Target, a MaoC family dehydratase from Pseudomonadota: MSFLEDNLGMERVIGAYTFSAEEIIDFARKYDPQPFHLDPEAAKNSIFGGLCASGWHTTAVFMKLNVASIVHATKEALKRGETPPTFGPSPGFENLKWPKPVYAGDTITYKRTVHTIRPLVSRPGWSMLTMTTKGHNQSGDEVLSFDNAAMVKLPLKTEV

Starting design, a 92-residue minibinder: SDPAEQALAAAFTVFAAIFGNVVLRATDDPRVHTLDVTLDDGRRLRLIARIEGDRVRVETPSGRVVYFDALKAYDEDGRPYTLKEAAPVLRA

Modelled complex:
């Protein structure tokens, strides 16, 4: 029984990240150069009330933490003499939302729930995962939510 | 950058924060864009975002009018909204 199959429906921590003002500004300068993401004084006078991260920045950090978690899981599987899972393409995200701003100094904890694993008839050995990812700040407020799917090739069971 | 473009970007950002599932689309008129919102129940709304000088005018389905500049959203009397106040107005 794979780790994924044993943990269906369970919310699992992917990682956590603290958004510094400097990093918020650096990301926004490149990718989302709006005043409330760039200028602390302008941001105080904005509808957001303070310097806040681009929603794309909070989503990009998810991918950083996701990749790091996969790398870690792969290393641990290899230490146990196990074949790690192989991840394939994703058909994209759905229902991407940023319900509350992420302000400078906020720490966001990212969690994933895997809902289903469905074998792919057209690609033997491959399955489709469906998932929900959520991010919460230090006060428990939801700041990010999306659904997605990903293809995974699950390792063959080892005989005992 | 152009104040009108900043106002349009701010309007999109506020809509994304409130609704999540929103697309900003250009039209044949460079002063007119749409904010295409998909609600949680699957219904789709199209709101008109009209550039008026350095700000953007958005009319809600209920007939409420909200203005955006690069930083703030306002009612018709020029009073600024907080994000908390703007959410129910834009959802109507």
């Amino acid at each position: 029984m794979s780790f994924l199959e044993d943990n269906l429906g369970m919310e699992r921590v992917i990682g956590a990240y603290t958004f510094s003002a400097e990093e918020i500004i650096d990301f926004a300068r490149k990718y989302d150069p709006q005043p409330f993401h760039l200028d602390p004084e302008a941001a105080k006078n904005s509808i957001f009330g303070g310097l806040c991260a681009s929603g794309w920045h909070t989503t990009a950090v998810f991918m950083k933490l996701n990749v790091a978690s996969i790398v870690h899981a792969t290393k641990e599987a290899l230490k146990r003499g196990e074949t790690p899972p192989t991840f394939g393409p994703s058909p994209g995200f759905e229902n991407l939302k940023w319900p509350k701003p992420v302000y400078a100094g906020d720490t966001i904890t990212y969690k994933r729930t895997v809902h289903t694993i469905r074998p792919l008839v057209s690609r033997p050995g491959w399955s489709m995962l469906t998932m929900t990812t959520k991010g919460h700040n230090q006060s428990g407020d939801e700041v990010l939510s999306f659904d997605n799917a990903a293809m995974v090739k699950l390792p063959l069971k080892t005989e005992v | 950058s152009d104040p009108a473009e900043q106002a349009l970007a701010a309007a999109f950002t506020v809509f994304a924060a409130i609704f999540g599932n929103v697309v900003l689309r250009a039209t044949d008129d460079p002063r007119v864009h749409t904010l295409d919102v998909t609600l949680d129940d699957g219904r789709r709304l199209r709101l008109i975002a009209r550039i008026e000088g350095d700000r953007v005018r958005v009319e809600t389905p209920s007939g409420r009018v909200v203005y955006f500049d690069a930083l703030k959203a306002y009612d018709e009397d020029g009073r600024p909204y907080t994000l908390k106040e703007a959410a129910p107005v834009l959802r109507a």

The site on the target spans Gln34 to His37, a stretch from Ala42 to Gly55 that includes Ile47 and Phe48, and a loop bearing Lys97, Trp98 and Pro101. All structures and binding outcomes here are computed rather than measured.

## Design 1: A9Y and L83I

Problem: After A9Y in helix 1 and L83I in helix 2, does the binder bind more or less avidly?

Solution: Less avidly, by prediction. In the starting design, Ala9 rests against target Gln34, and Leu83 against target Ile47, Phe48 and Pro101. The variant cannot be placed reliably, and this pairing cannot tell us which mutation is responsible. The start remains the running best.

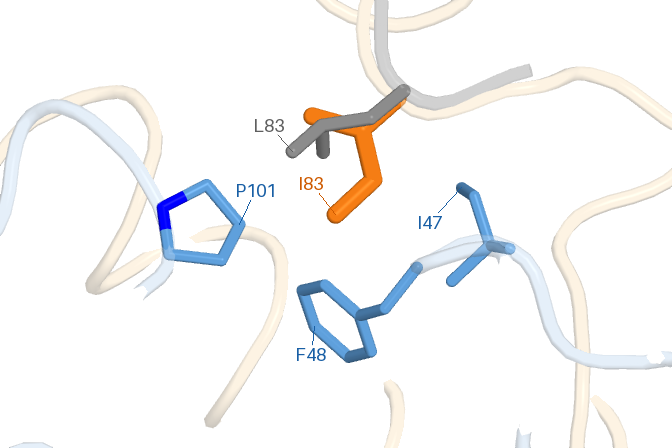
L83I overlaid on the earlier pose, with the old side chain gray, the new one orange, and target Ile47, Phe48 and Pro101 blue. These views use one predicted model apiece and draw its polar contacts as dashes; a bond that most other predictions lack is treated as absent in the text.

## Design 2: L83F

Problem: True or false: L83F would cost the binder some of its binding.

Solution: False; predicted binding is retained. Phe83 keeps the packing with target Phe48 and makes a backbone hydrogen bond to Ile47, but gives up leucine's packing with Ile47 and Pro101. Binder Val14 also loses target Phe48. These changes may balance, and Leu83 stays.

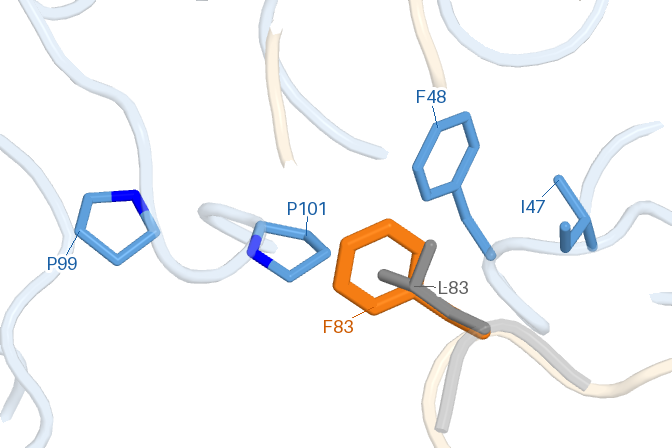
L83F beside target Ile47, Phe48, Pro99 and Pro101.

## Design 3: A17F and L71I

Problem: Does the A17F, L71I variant show enhanced affinity over the running best?

Solution: No, computed affinity is comparable. In helix 1, Ala17 only grazes the target, whereas Phe17 settles against its Phe48, Trp98 and Pro101. Loop residue 71 loses target Ala42, while binder Leu83 gains a backbone hydrogen bond to target Ile47. Gains and losses may cancel, and the pair is set aside.

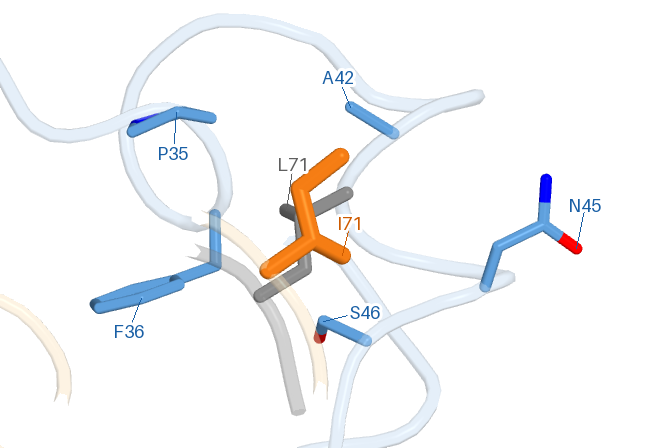
L71I among target Pro35, Phe36, Ala42, Asn45 and Ser46.

## Design 4: T13R and G20Q

Problem: Would you keep the T13R, G20Q variant or drop it?

Solution: Drop it; modelled binding suffers. Thr13 in helix 1 hydrogen-bonds to target Gln34 and lies against Phe36 and Phe48, while the binder's loop residue Gly20 skims target Leu96 and Lys97. No dependable pose emerges for the variant. A long, charged arginine may suit that aromatic patch poorly, though losing glycine's flexibility could also matter.

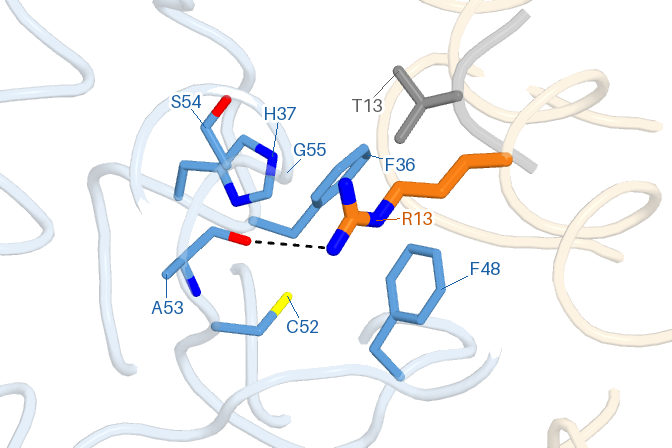
T13R near target Phe36, His37, Phe48 and Ala53.

## Design 5: A9R

Problem: Can you tell me whether binding gets worse or better with A9R?

Solution: Most likely worse, the prediction says. Ala9 offers target Gln34 just a methyl group, and with arginine the binder's placement becomes uncertain. Together with the tyrosine variant, this suggests a preference for a small side chain here.

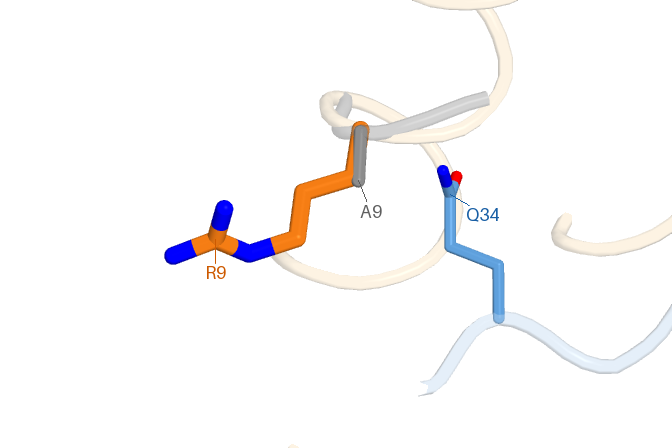
A9R next to target Gln34.

## Design 6: L83I

Problem: Is L83I alone a gain or a loss for binding, in your view?

Solution: Seemingly a loss, as modelled. Leu83 reaches target Ile47, Phe48 and Pro101, while its isomer yields no trustworthy pose. Isoleucine branches closer to the backbone, so shape probably matters as well as hydrophobicity. This mutation could account for design 1 without any effect from A9Y.

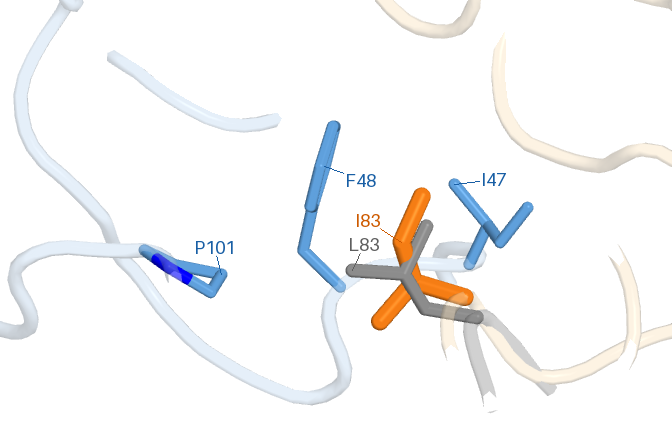
L83I with target Ile47, Phe48 and Pro101.

## Design 7: A16Q

Problem: After A16Q in helix 1, does the binder hold the target more or less avidly?

Solution: More avidly, the prediction suggests. Both Ala16 and Gln16 lean on target Trp98, so no new partner explains the gain. The longer side chain may cover more of the indole ring. A16Q joins the running best.

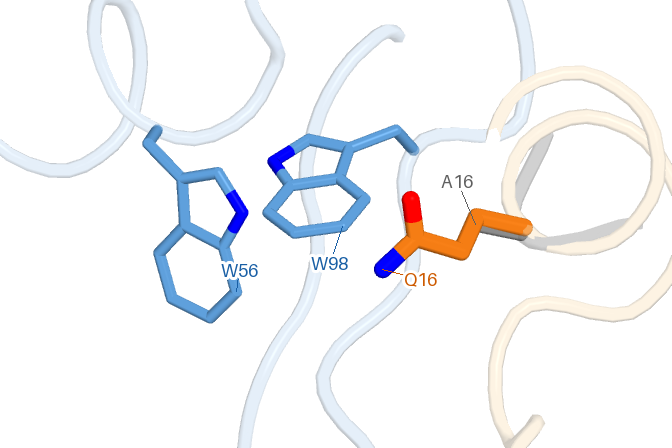
A16Q beside target Trp56 and Trp98.

## Design 8: L71P

Problem: True or false: L71P would cost the binder some binding.

Solution: True, and the predicted loss is large. Leu71 nestles against target Pro35, Ala42 and Ser46, and its backbone hydrogen-bonds with that of target Ile47. The proline variant has no reliable placement. Proline lacks an amide hydrogen, restricts the backbone and has less reach, so it could disturb both kinds of contact.

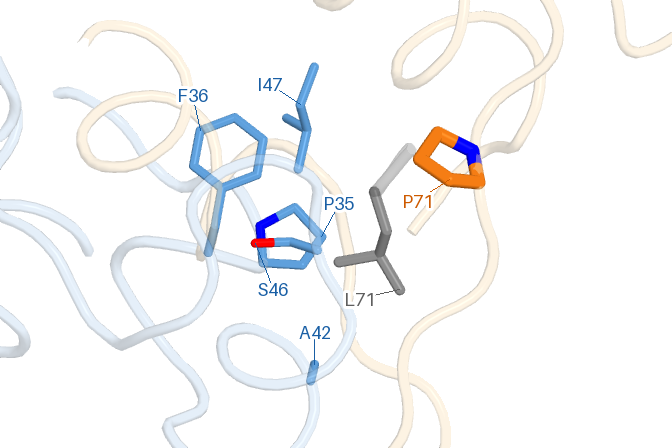
L71P overlaid on the earlier pose, with target Pro35, Ala42, Ser46 and Ile47.

## Design 9: D40F and L83S

Problem: Does the D40F, L83S variant show enhanced affinity over the running best?

Solution: No, predicted affinity is greatly diminished. Phenylalanine cannot make the salt bridge from binder loop residue Asp40 to target Lys97. Serine is probably too small and polar to replace Leu83 against target Ile47, Phe48 and Pro101. The new pose is uncertain, and either mutation or both may be responsible.

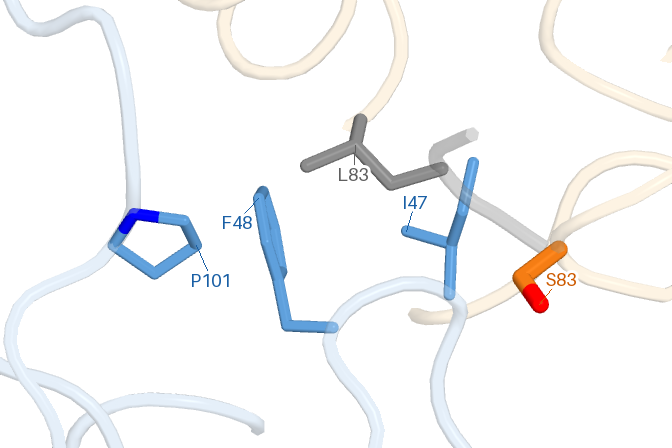
L83S overlaid on the earlier pose, with target Ile47, Phe48 and Pro101.

## Design 10: T82I

Problem: Would you keep or drop T82I, in the loop before helix 2?

Solution: Drop it; binding is expected to suffer. Threonine and isoleucine alike only brush target Ile47, so the contacts do not explain the loss.

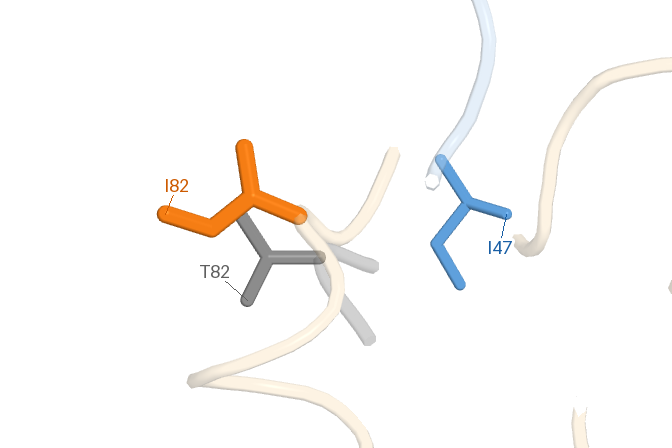
T82I near target Ile47.

## Design 11: A17F

Problem: Does binding get worse or better when A17F is added to the running best?

Solution: Most likely better, as computed. Ala17 scarcely reaches target Phe48, Trp98 and Pro99, but Phe17 packs against target Phe48, Trp98 and Pro101, plausibly filling a hydrophobic gap. L71I may have masked this benefit in design 3, although that design also lacked Gln16. A17F is carried forward with A16Q.

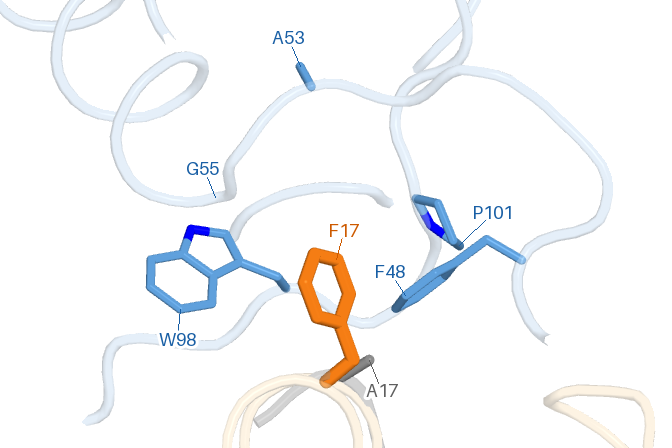
A17F among target Phe48, Ala53, Gly55, Trp98 and Pro101.

## Design 12: T13W

Problem: Would you call T13W a gain or a loss for binding?

Solution: Seemingly a heavy loss, by prediction. In the running best, Thr13 hydrogen-bonds to target Gln34 and touches Phe36, and with tryptophan no convincing complex forms. Both bulky replacements appear in poorer designs, suggesting that this spot suits a small polar residue.

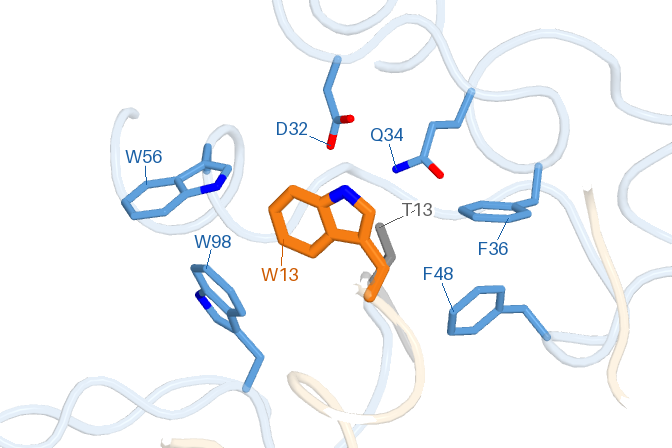
T13W overlaid on the earlier pose, with target Gln34, Phe36, Phe48 and Trp98.

## Design 13: F19Q

Problem: After F19Q, at the end of helix 1, is binding more or less avid?

Solution: Far less avid, the modelling suggests. Phe19 has only glancing contact with target Lys97, which does not explain the drop, and the variant's pose is unresolved. The ring may instead support the binder's own fold.

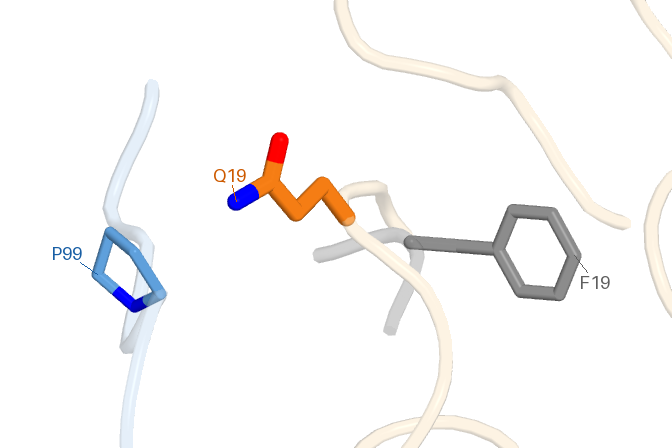
F19Q overlaid on the earlier pose, with target Pro99.

## Design 14: L47Y and K72N

Problem: True or false: the binder mutations L47Y and K72N would cost some binding.

Solution: False; predicted binding improves. Lys72 simply rests on target Asn45, whereas Asn72 hydrogen-bonds to the backbone of target Asn45 and Ile47 and packs against Ser46. A short amide is well suited to pairing with exposed backbone. Binder residue 47, in strand 3, makes no lasting target contact as leucine or tyrosine. The contacts point toward K72N, but neither mutation is tested alone, and both join the running best.

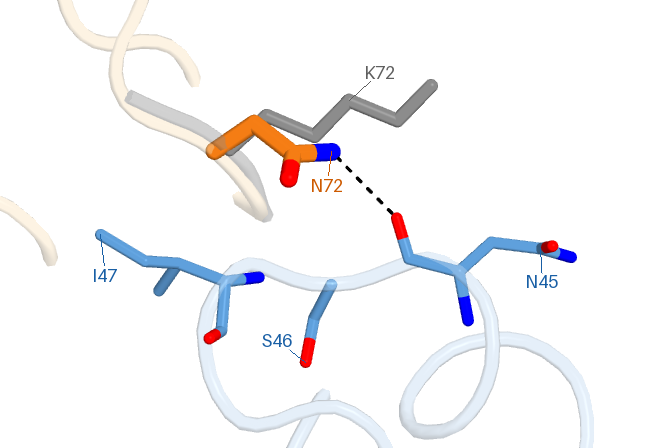
K72N beside target Asn45, Ser46 and Ile47.

## Design 15: N21A and N72E

Problem: Do the loop mutations N21A and N72E enhance affinity over the running best?

Solution: No, computed affinity is diminished. Glu72 merely skims target Asn45, Ser46 and Ile47, losing asparagine's hydrogen bonds, perhaps because a carboxylate cannot donate one. Ala21 also gives up Asn21's faint contact with target Lys97, so the cause is not isolated.

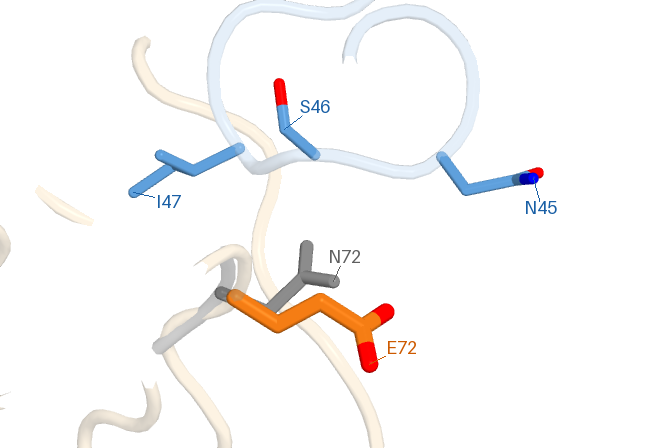
N72E beside target Asn45, Ser46 and Ile47.

## Design 16: L83V

Problem: Would you keep the L83V variant or drop it?

Solution: Drop it; predicted binding suffers. Val83 retains the backbone hydrogen bond and packing with target Ile47, but no longer reaches Phe48 or Pro101. Valine is apparently too short, and it shares isoleucine's early branching.

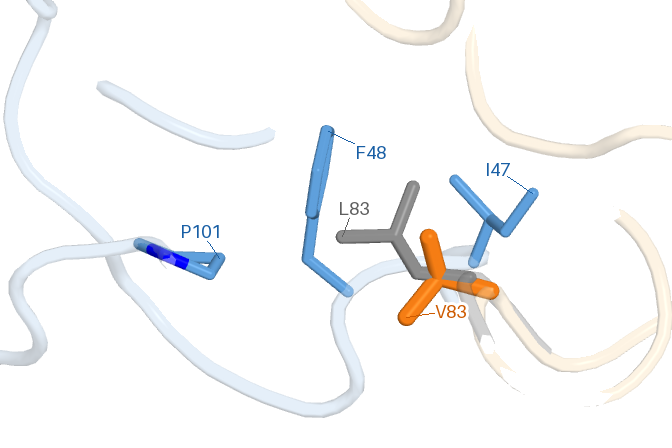
L83V with target Ile47, Phe48 and Pro101.

## Design 17: V14W

Problem: Can you tell me whether binding gets worse or better with V14W in helix 1?

Solution: Most likely much worse, as modelled. Val14 fits against target Ile47 and Phe48, while the variant finds no settled position. The large indole probably crowds a surface that is already closely packed.

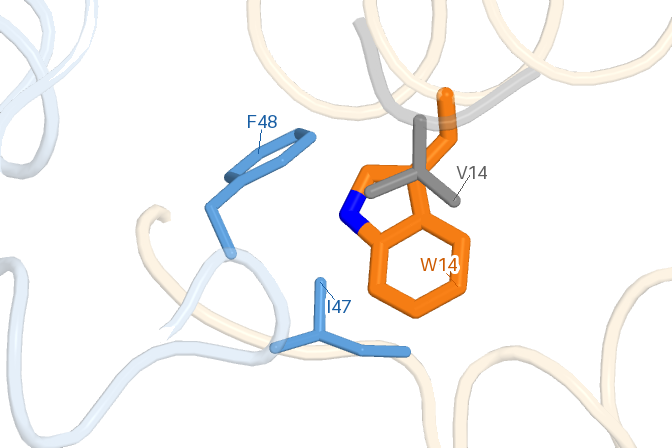
V14W next to target Ile47 and Phe48.

## Design 18: A70L and A73I

Problem: Are the loop mutations A70L and A73I together a gain or a loss?

Solution: Seemingly a large loss in predicted binding. Ala70 lightly contacts target Pro35 and Phe36, and Ala73 does the same with target Ile47. The variant cannot be positioned with confidence. Added bulk at either site might displace the binder loop carrying Leu71 and Asn72.

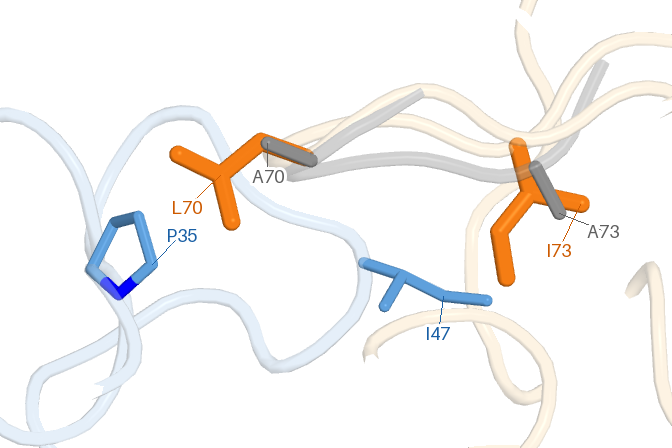
A70L and A73I overlaid on the earlier pose, with target Pro35 and Ile47.

## What this target wants

The best design overall is design 14, which carries A16Q, A17F, L47Y and K72N. It has a confidently modelled interface and is predicted to bind far better than the start.

Its sequence: SDPAEQALAAAFTVFQFIFGNVVLRATDDPRVHTLDVTLDDGRRLRYIARIEGDRVRVETPSGRVVYFDALNAYDEDGRPYTLKEAAPVLRA

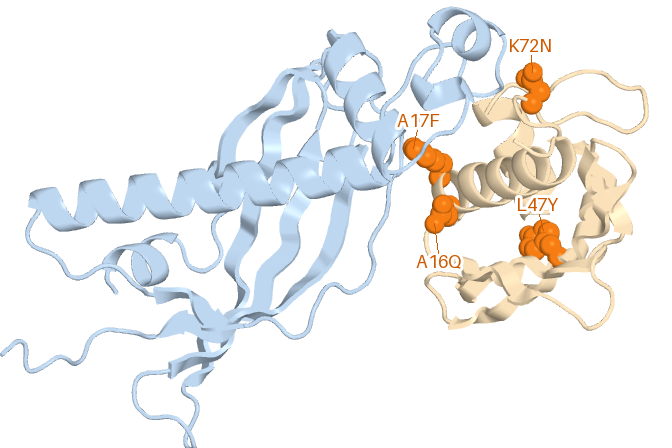
The whole final complex, with the target pale blue, the binder pale orange, and side chains that differ from the start as orange spheres.

The predictions favor closely fitted hydrophobic cover for target Ile47, Phe48, Trp98 and Pro101. On the binder, that means a compact valine at 14, an aromatic ring at 17 and leucine at 83, where phenylalanine is tolerated. Glutamine does better than alanine at 16, against target Trp98.

Around that core, the favored binder has a small polar Thr13 for target Gln34 and an acidic Asp40 for target Lys97. Its Leu71 supplies packing and a backbone hydrogen bond, while the neutral amide of Asn72 pairs with the target's backbone at Asn45 and Ile47.

The predictions argue against bulk at binder positions 9, 13 and 14, proline at 71, isoleucine at 82, and short or early-branching side chains at 83. They also favor keeping Phe19 and the alanine pair at 70 and 73, since a residue with little target contact is not necessarily free to change.